Student: The awkward thing about this site is that it is greasy and strongly charged at once. I18, I25, F29, F55 and L72 offer hydrophobic surface, but R14, R17, R21, R24, K63 and K74 crowd around them with positive charge, and the acids D8 and E59 sit close by. A binder has to cover the grease without leaving those charges unanswered. The target is holo-[acyl-carrier-protein] synthase from the Bacillus cereus group, the enzyme that fits acyl carrier protein with its phosphopantetheine arm. This is the sequence, which may be one domain of it: MILGIGFDLVEIERVSRIYKRSPRILQTFLTNKEKVYFDQIMNEHRKFEWLSGRFSAKEAAIKAISSGLGILIKFTDIEILYDELGRPTICLTDEIQSKLLFRVNWNLSITHTKTTAGAFVIIEKIL
The binder is a nanobody, numbered straight along its chain, and the first baseline is: QVQLVESGGGLVQAGGSLKVSCAASGRDVFILIFAWFRQAPGKEREFVSGIDWLERTLYADSVKGRFTISRDNTKNTVSLQMDSLKPEDTAVYYCAAGDGFASLGYIKRSADYWGQGTQVTVSS

A model of the two together, with the target as the first chain:
Amino acid sequence: MILGIGFDLVEIERVSRIYKRSPRILQTFLTNKEKVYFDQIMNEHRKFEWLSGRFSAKEAAIKAISSGLGILIKFTDIEILYDELGRPTICLTDEIQSKLLFRVNWNLSITHTKTTAGAFVIIEKIL
Amino acid sequence: QVQLVESGGGLVQAGGSLKVSCAASGRDVFILIFAWFRQAPGKEREFVSGIDWLERTLYADSVKGRFTISRDNTKNTVSLQMDSLKPEDTAVYYCAAGDGFASLGYIKRSADYWGQGTQVTVSS
């Protein structure tokens, strides 16, 4: 059963400009593990593709959980890293996970053009 | 530490226009989400409009098409242009801001910073 859906688009250049103006934005946006991954990206274009993908993915996730379950979460309550197959996966903090009355599956897809990053999130109930 | 100071309130005739402004000071305020709320006498504070750091906007149904929110990140100001004003728009207007979280639609439950308000009075 689908519980919630979220979708978001962001302009990569706008994300890069804001980061370059104030790199401290990462403190309000990324977890420590995500910051480590971001710092390891050497190619500048790929770096801001990645960052913009995370913005859109976290916005989409927040939209999905708030519209589906009425739960408010912050960007740093969401961690998006890679599973064993290299797929981006959503993890919530244990504190937020305990607020859920039942278990859910997060389905995430991230894509981009040269100028735009986008993400789509579906939350499904697990029995 | 973020401080928000509203200005531009006043008395205006019904059908008129007024612009209220919010000056934000503090570290990295350009990344905040900003919103305007209002509270009429004897009523609960209600959301009016919001704007995120990407300049995406949201409006309450009661003001959509009449009010316009904008921000100037070089001056760190947020403005609300209020057109076609009605007596029902009479309220204290508050500027609010939220740190680096979620959807703009949820600023009303999680605003971290508040101004002291500016009175807007619309006479019949």
């Amino acid at each position: 059963m689908i519980l919630g859906i979220g979708f978001d688009l962001v302009e990569i250049e706008r994300v890069s400009r804001i980061y370059k103006r104030s790199p401290r934005i990462l403190q309000t946006f990324l977890t420590n593990k995500e910051k480590v991954y971001f710092d390891q990206i050497m190619n500048e274009h790929r770096k801001f593709e990645w960052l913009s993908g995370r913005f859109s993915a976290k916005e989409a996730a927040i939209k999905a959980i708030s519209s589906g379950l009425g739960i408010l979460i912050k960007f740093t309550d969401i961690e998006i890293l890679y599973d064993e197959l290299g797929r981006p996966t959503i993890c919530l903090t244990d504190e937020i996970q305990s607020k859920l009355l039942f278990r859910v599956n997060w389905n995430l897809s991230i894509t981009h053009t040269k100028t735009t990053a986008g993400a789509f999130v579906i939350i499904e109930k697990i029995l | 530490q973020v401080q928000l100071v509203e200005s531009g309130g006043g008395l205006v005739q019904a059908g008129g226009s007024l612009k209220v402004s919010c000056a934000a000071s503090g570290r990295d305020v350009f990344i905040l989400i900003f919103a305007w709320f209002r509270q009429a006498p004897g009523k609960e504070r209600e959301f009016v409009s919001g704007i995120d750091w990407l300049e995406r906007t949201l409006y309450a149904d009661s003001v959509k098409g009449r009010f316009t929110i904008s921000r100037d990140n070089t001056k760190n100001t947020v403005s609300l242009q209020m057109d076609s004003l009605k007596p029902e728009d009479t309220a204290v207007y508050y500027c609010a801001a939220g740190d680096g979280f979620a959807s703009l639609g949820y600023i009303k439950r999680s605003a971290d910073y508040w101004g002291q308000g500016t009175q807007v009075t619309v006479s019949s």

Tutor: One caution applies throughout: nobody has measured binding here, and both the structures and the rankings come from a structure prediction model. In the modelled starting complex, the binder's D28 pairs with the target's R24, its R56 with D8 and E59, and its F30, I31, W53 and L54 cover hydrophobic surface. Y106 and R109, in CDR3, reach the loop around L72.

Student: Take the first variant, with three swaps: R27S and D28W in CDR1, and L54V in CDR2. How does it fare?

Tutor: It ranks far lower, so the baseline stays. In the baseline, R27 lies against the target's R24 despite the like charge, D28 forms a salt bridge with R24 and an H-bond to S22, and L54 covers V10 and R14. The model finds no dependable placement for the variant, so there are no new contacts to compare. One likely factor is that W28 has no negative charge to offer R24, but the three swaps can't be separated.

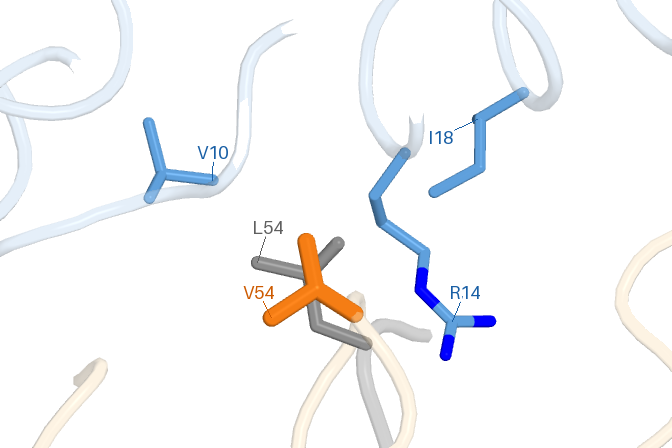
Close-up of L54V beside the target's V10, R14 and I18, with the old side chain gray, the new one orange and the target's residues blue. Here and below, any dashes link polar atoms that lie close in one sampled model; the text goes by what most predictions agree on, which may be fewer bonds.

Student: Next, F30H in CDR1 together with Y106R in CDR3?

Tutor: Predicted binding is greatly reduced, and neither swap is kept. F30 had been resting on the target's I18, R21 and S22, and Y106 on S66 and L72. Again the model settles on no reliable pose. R106 would bring a positive charge to a region that already holds K63 and K74, which may hurt, though F30H could be equally to blame.

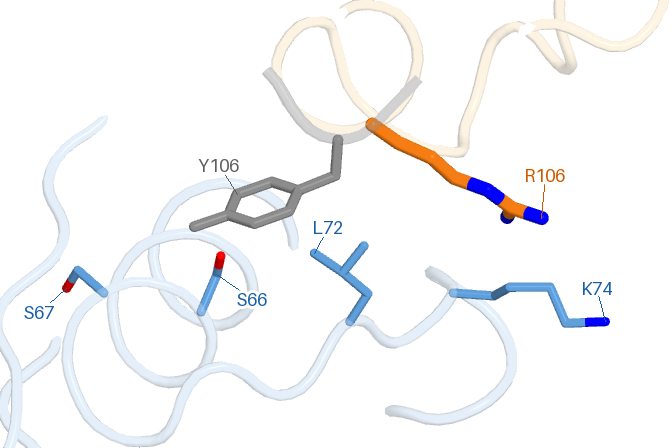
Close-up of Y106R, with the target's S66, S67, L72 and K74.

Student: What about a single swap in CDR1, I31L?

Tutor: Predicted binding is unchanged, and the baseline keeps I31. The old side chain sits against the target's I25, and so does the new one. The neighboring L54 also picks up F55. Isoleucine and leucine are equally greasy and nearly the same size, which probably explains the tie.

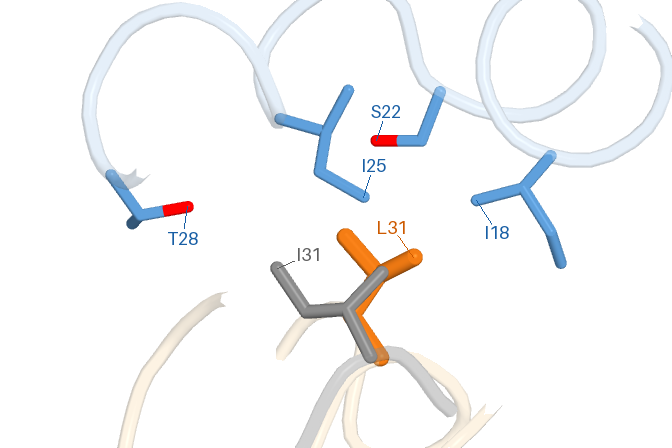
Close-up of I31L, with the target's I18, S22, I25 and T28.

Student: And R27G, also in CDR1?

Tutor: It ranks level with the baseline, which is left as it was. R27 lies against the target's R24, positive beside positive, while G27 has no lasting contact. I31 gains T28 and L54 gains V15 and F55, but R109 loses its H-bond to the backbone of G70. Giving up contact with a like-charged neighbor probably costs little. It also suggests that losing R27 was not the main trouble in the first variant.

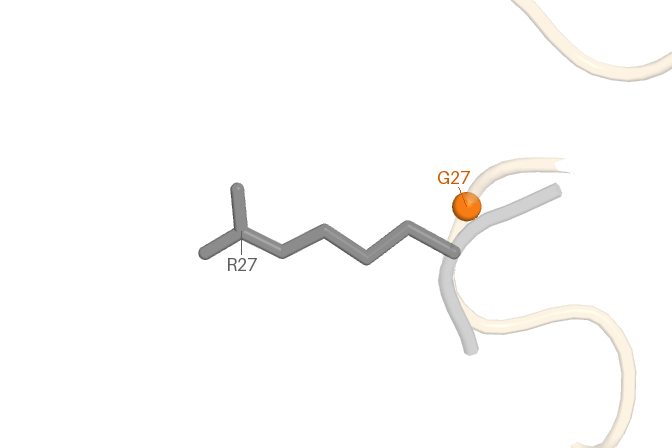
Close-up of R27G, the old binder laid onto the new pose, with no target residue near enough to be drawn.

Student: Now two swaps in CDR3: F101R and G105I.

Tutor: This variant ranks far higher and becomes the new baseline. F101 had only grazed the target's F75, and G105 had no steady contact. Now R101 lies along T28, K74 and T76, and its backbone H-bonds with the backbone of F75, while I105 rests on K63. L54 also gains V15 and F55. There are costs: R101 sits near the like-charged K74, R27 loses R24, and R56 loses its salt bridge with E59. The wider CDR3 contact probably outweighs them, but the gain belongs to the pair until a variant separates them.

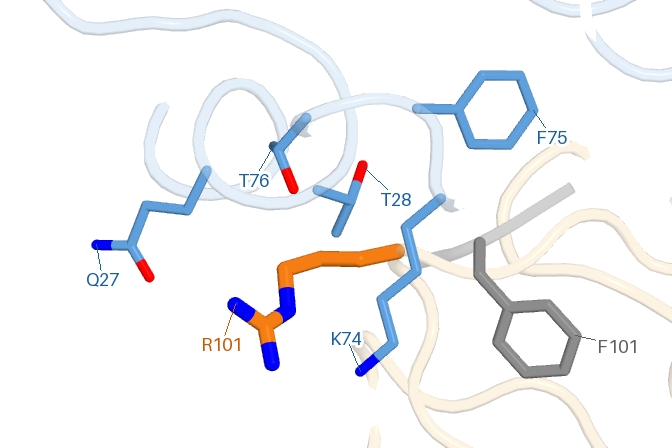
Close-up of F101R, with the target's Q27, T28, K74, F75 and T76.

Student: Then let's probe that position with R101Y.

Tutor: It ranks lower, and R101 stays. Y101 keeps only K74, losing T28, T76 and the backbone pairing with F75. Elsewhere, W53 lets go of F29, and L54 of V15 and F55. A bulky aromatic ring may not fit here without shifting the loop, which would agree with how little F101 touched at the start.

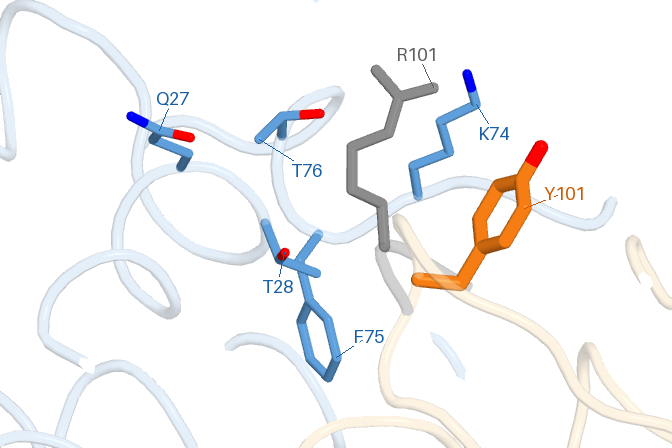
Close-up of R101Y, with the target's Q27, T28, K74, F75 and T76.

Student: In CDR2, how about E55F with R56W?

Tutor: Predicted binding is greatly reduced, so both residues stay. In the baseline, R56 forms a salt bridge with the target's D8, though it also lies near the like-charged K63, and E55 makes slight contact with R14. The model offers no trustworthy pose for the variant. Two charged side chains become greasy ones, and W56 cannot pair with D8 as arginine does. That is a plausible reason, but the swaps came together.

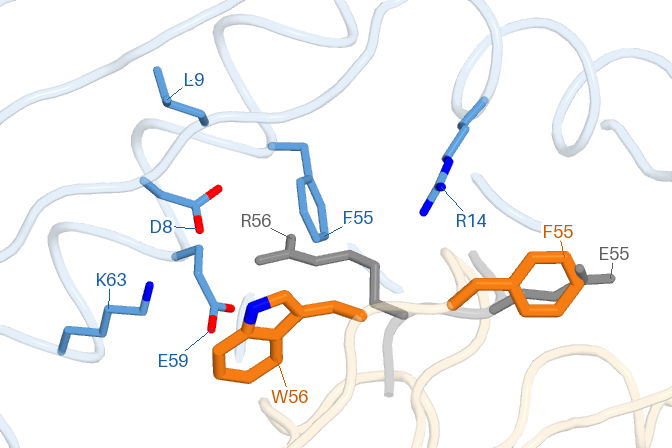
Close-up of R56W and E55F, with the target's D8, L9, R14, F55, E59 and K63.

Student: Back to position 101, this time with R101A?

Tutor: Predicted binding is unchanged, and the baseline keeps R101. A101 loses T28 and T76 but still touches K74, and it keeps the backbone H-bond with F75. R56 gains a side-chain H-bond to the backbone of L9, while S103 loses its H-bond to E59. So the long, charged side chain doesn't seem essential. Alanine is small and also removes a positive charge from beside K74, which may balance the lost contact.

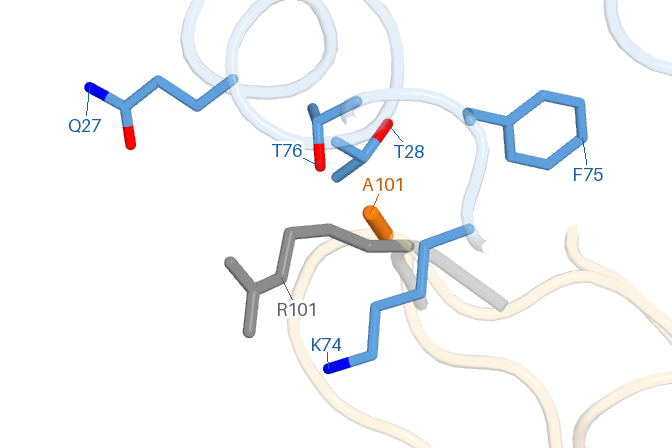
Close-up of R101A, with the target's Q27, T28, K74, F75 and T76.

Student: What does I31L do on this newer baseline?

Tutor: Here it ranks higher, and L31 is carried forward. Yet both side chains touch the same two target residues, I25 and T28, so the contacts don't explain the gain. The same swap was neutral before R101 and I105 were in place, so its value seems to depend on the surroundings.

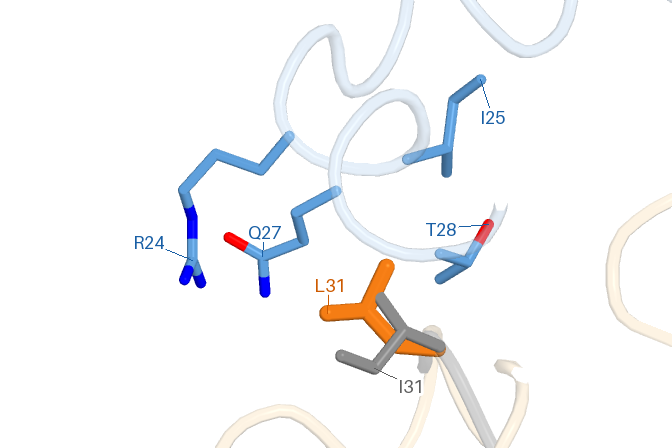
Close-up of I31L, with the target's R24, I25, Q27 and T28.

Student: Three swaps now, one in each loop: L31F, R56Q and G100N.

Tutor: This variant ranks far lower, and none of them is kept. What's instructive is that some contacts grow: F31 adds S22 and R24 to I25 and T28, and N100 settles on T28. But R56 had a salt bridge with D8 and lay against F55, and Q56 only brushes its neighbors. The binder's D52 also ends up near the like-charged E59. Glutamine is polar but uncharged, so losing the pairing with D8 is a reasonable suspect, though not an isolated one.

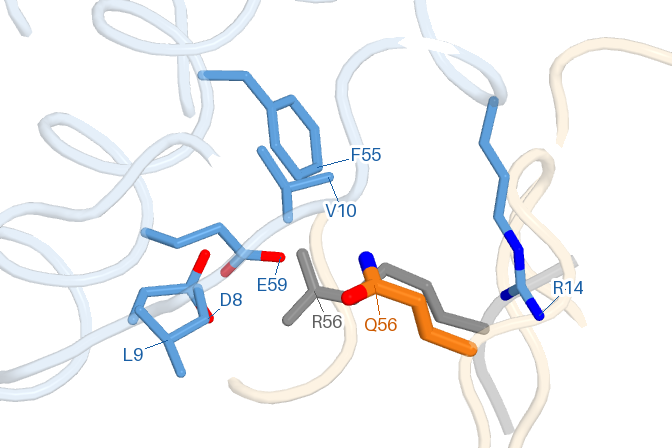
Close-up of R56Q, with the target's D8, L9, V10, R14, F55 and E59.

Student: What about F30D, in CDR1?

Tutor: It ranks higher, and D30 joins the baseline. F30 was only resting on S22. D30 makes an H-bond to S22 and a salt bridge with R24, and L31 now reaches R24 and Q27 as well. A negative charge beside this arginine probably suits the spot better than a greasy ring. Since this is a single swap, the improvement can be credited to it.

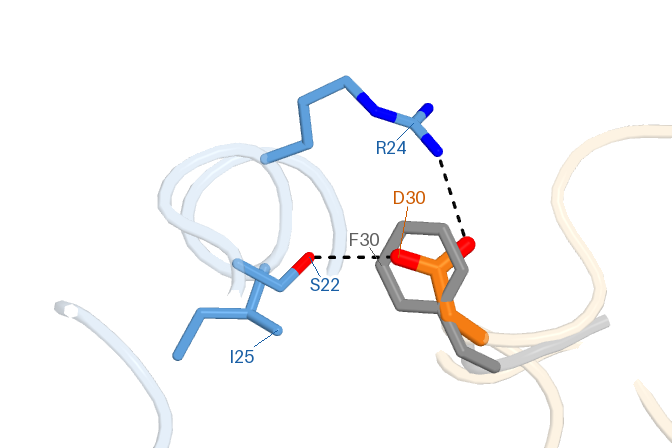
Close-up of F30D, with the target's S22, R24 and I25.

Student: Next come F34Y in CDR1, and A102Y and K108R in CDR3.

Tutor: Predicted binding is improved, and all three swaps are carried forward. Positions 34 and 108 have no steady contact with the target before or after. A102 had only skimmed K74 and F75, whereas Y102 covers L72, I73 and K74. S103 gains F75, and D99 loses a salt bridge with K74. The larger side chain at 102 offers the clearest contact-based reason, but the other two could still contribute indirectly.

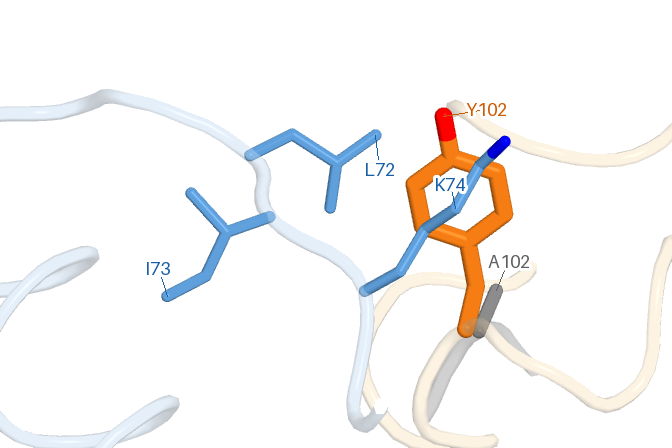
Close-up of A102Y, with the target's L72, I73 and K74.

Student: Does position 102 need that ring? Try Y102D.

Tutor: Predicted binding is unchanged, and Y102 stays in the baseline. D102 gives up the broad contact with L72, I73 and K74 but forms a salt bridge with K74. S103 loses F75, and R56 is no longer close to K63. Charge pairing may make up for the lost surface, so the ring isn't strictly required.

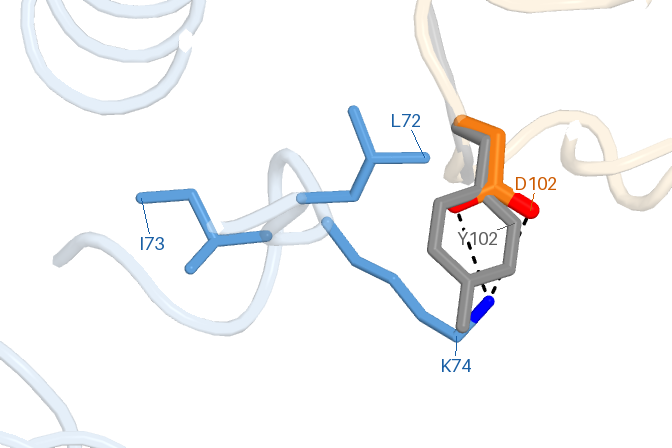
Close-up of Y102D, with the target's L72, I73 and K74.

Student: Now L54T and R56Y in CDR2, with D99R in CDR3.

Tutor: It ranks far lower, and the baseline holds. L54 had covered V15, I18 and F55, with its backbone H-bonded to R14; T54 keeps only F55. R56 had its salt bridge with D8, and Y56 merely grazes R14. R99 has no steady contact, and E55 loses its salt bridge with R17. Threonine is smaller and more polar than leucine, and tyrosine cannot replace arginine's charge, so either could matter, as could D99R.

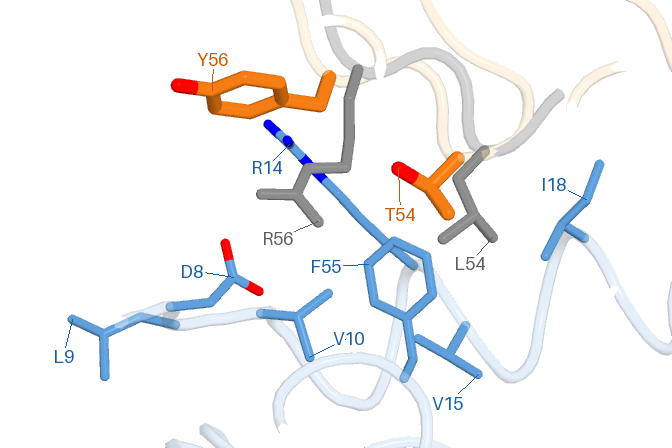
Close-up of L54T and R56Y, with the target's D8, L9, V10, R14, V15, I18 and F55.

Student: And W53V, in CDR2?

Tutor: It ranks about level, so W53 is retained. The tryptophan touches I25, T28, F29 and F55; the valine keeps I25 and F29. L54 gains F29 but loses V15, and S103 loses F75. A smaller hydrophobic side chain seems to be enough here.

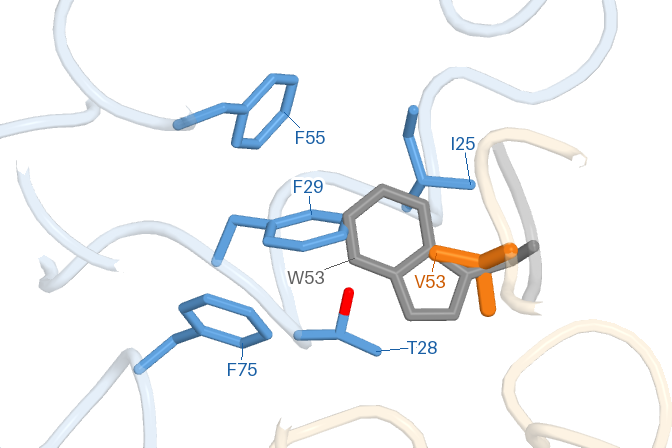
Close-up of W53V, with the target's I25, T28, F29, F55 and F75.

Student: So which design ends up on top?

Tutor: The baseline that took in F34Y, A102Y and K108R. It also carries F101R, G105I, I31L and F30D, and it ranks far higher than the start, with a confidently predicted interface. Its sequence is: QVQLVESGGGLVQAGGSLKVSCAASGRDVDLLIYAWFRQAPGKEREFVSGIDWLERTLYADSVKGRFTISRDNTKNTVSLQMDSLKPEDTAVYYCAAGDGRYSLIYIRRSADYWGQGTQVTVSS

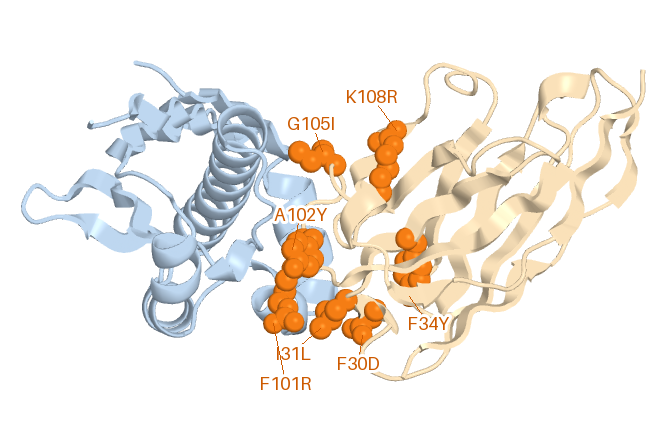
The whole final complex, with the target pale blue, the binder pale orange and the side chains that differ from the start shown as orange spheres.

Student: What does this target want from a binder, then?

Tutor: The predictions favor acids in CDR1 facing R24. D30 is supported by its own variant; D28 makes the same pairing, but its replacement was tested only alongside other swaps. Beside them, position 31 wants a greasy side chain against I25 and T28, with leucine equal to or better than isoleucine. Position 27 looks tolerant.

In CDR2, position 53 needs something hydrophobic, but not necessarily large. Keep L54 over V15, I18 and F55, and R56 paired with D8. Every variant that changes either one ranks far lower, though always with other swaps present. E55, which pairs with R17 and R21 in the final model, deserves similar caution.

In CDR3, position 101 accepts arginine or alanine, but tyrosine ranks lower. Position 102 accepts a broad ring or an acid that can pair with K74. I105, on K63, arrived with R101 and was never tested alone, but R101A holding level hints that it may matter. Y106, against I62, S66 and L72, is best left alone, since its one replacement came in a failed pair.

As for what to avoid, the predictions disfavor giving up the charge at position 56, and they give reason to be wary of adding positive charge near K63 and K74 unless the loop gains contact in return. Extra contacts alone are a poor guide: the variant with L31F gained several and still ranked far lower.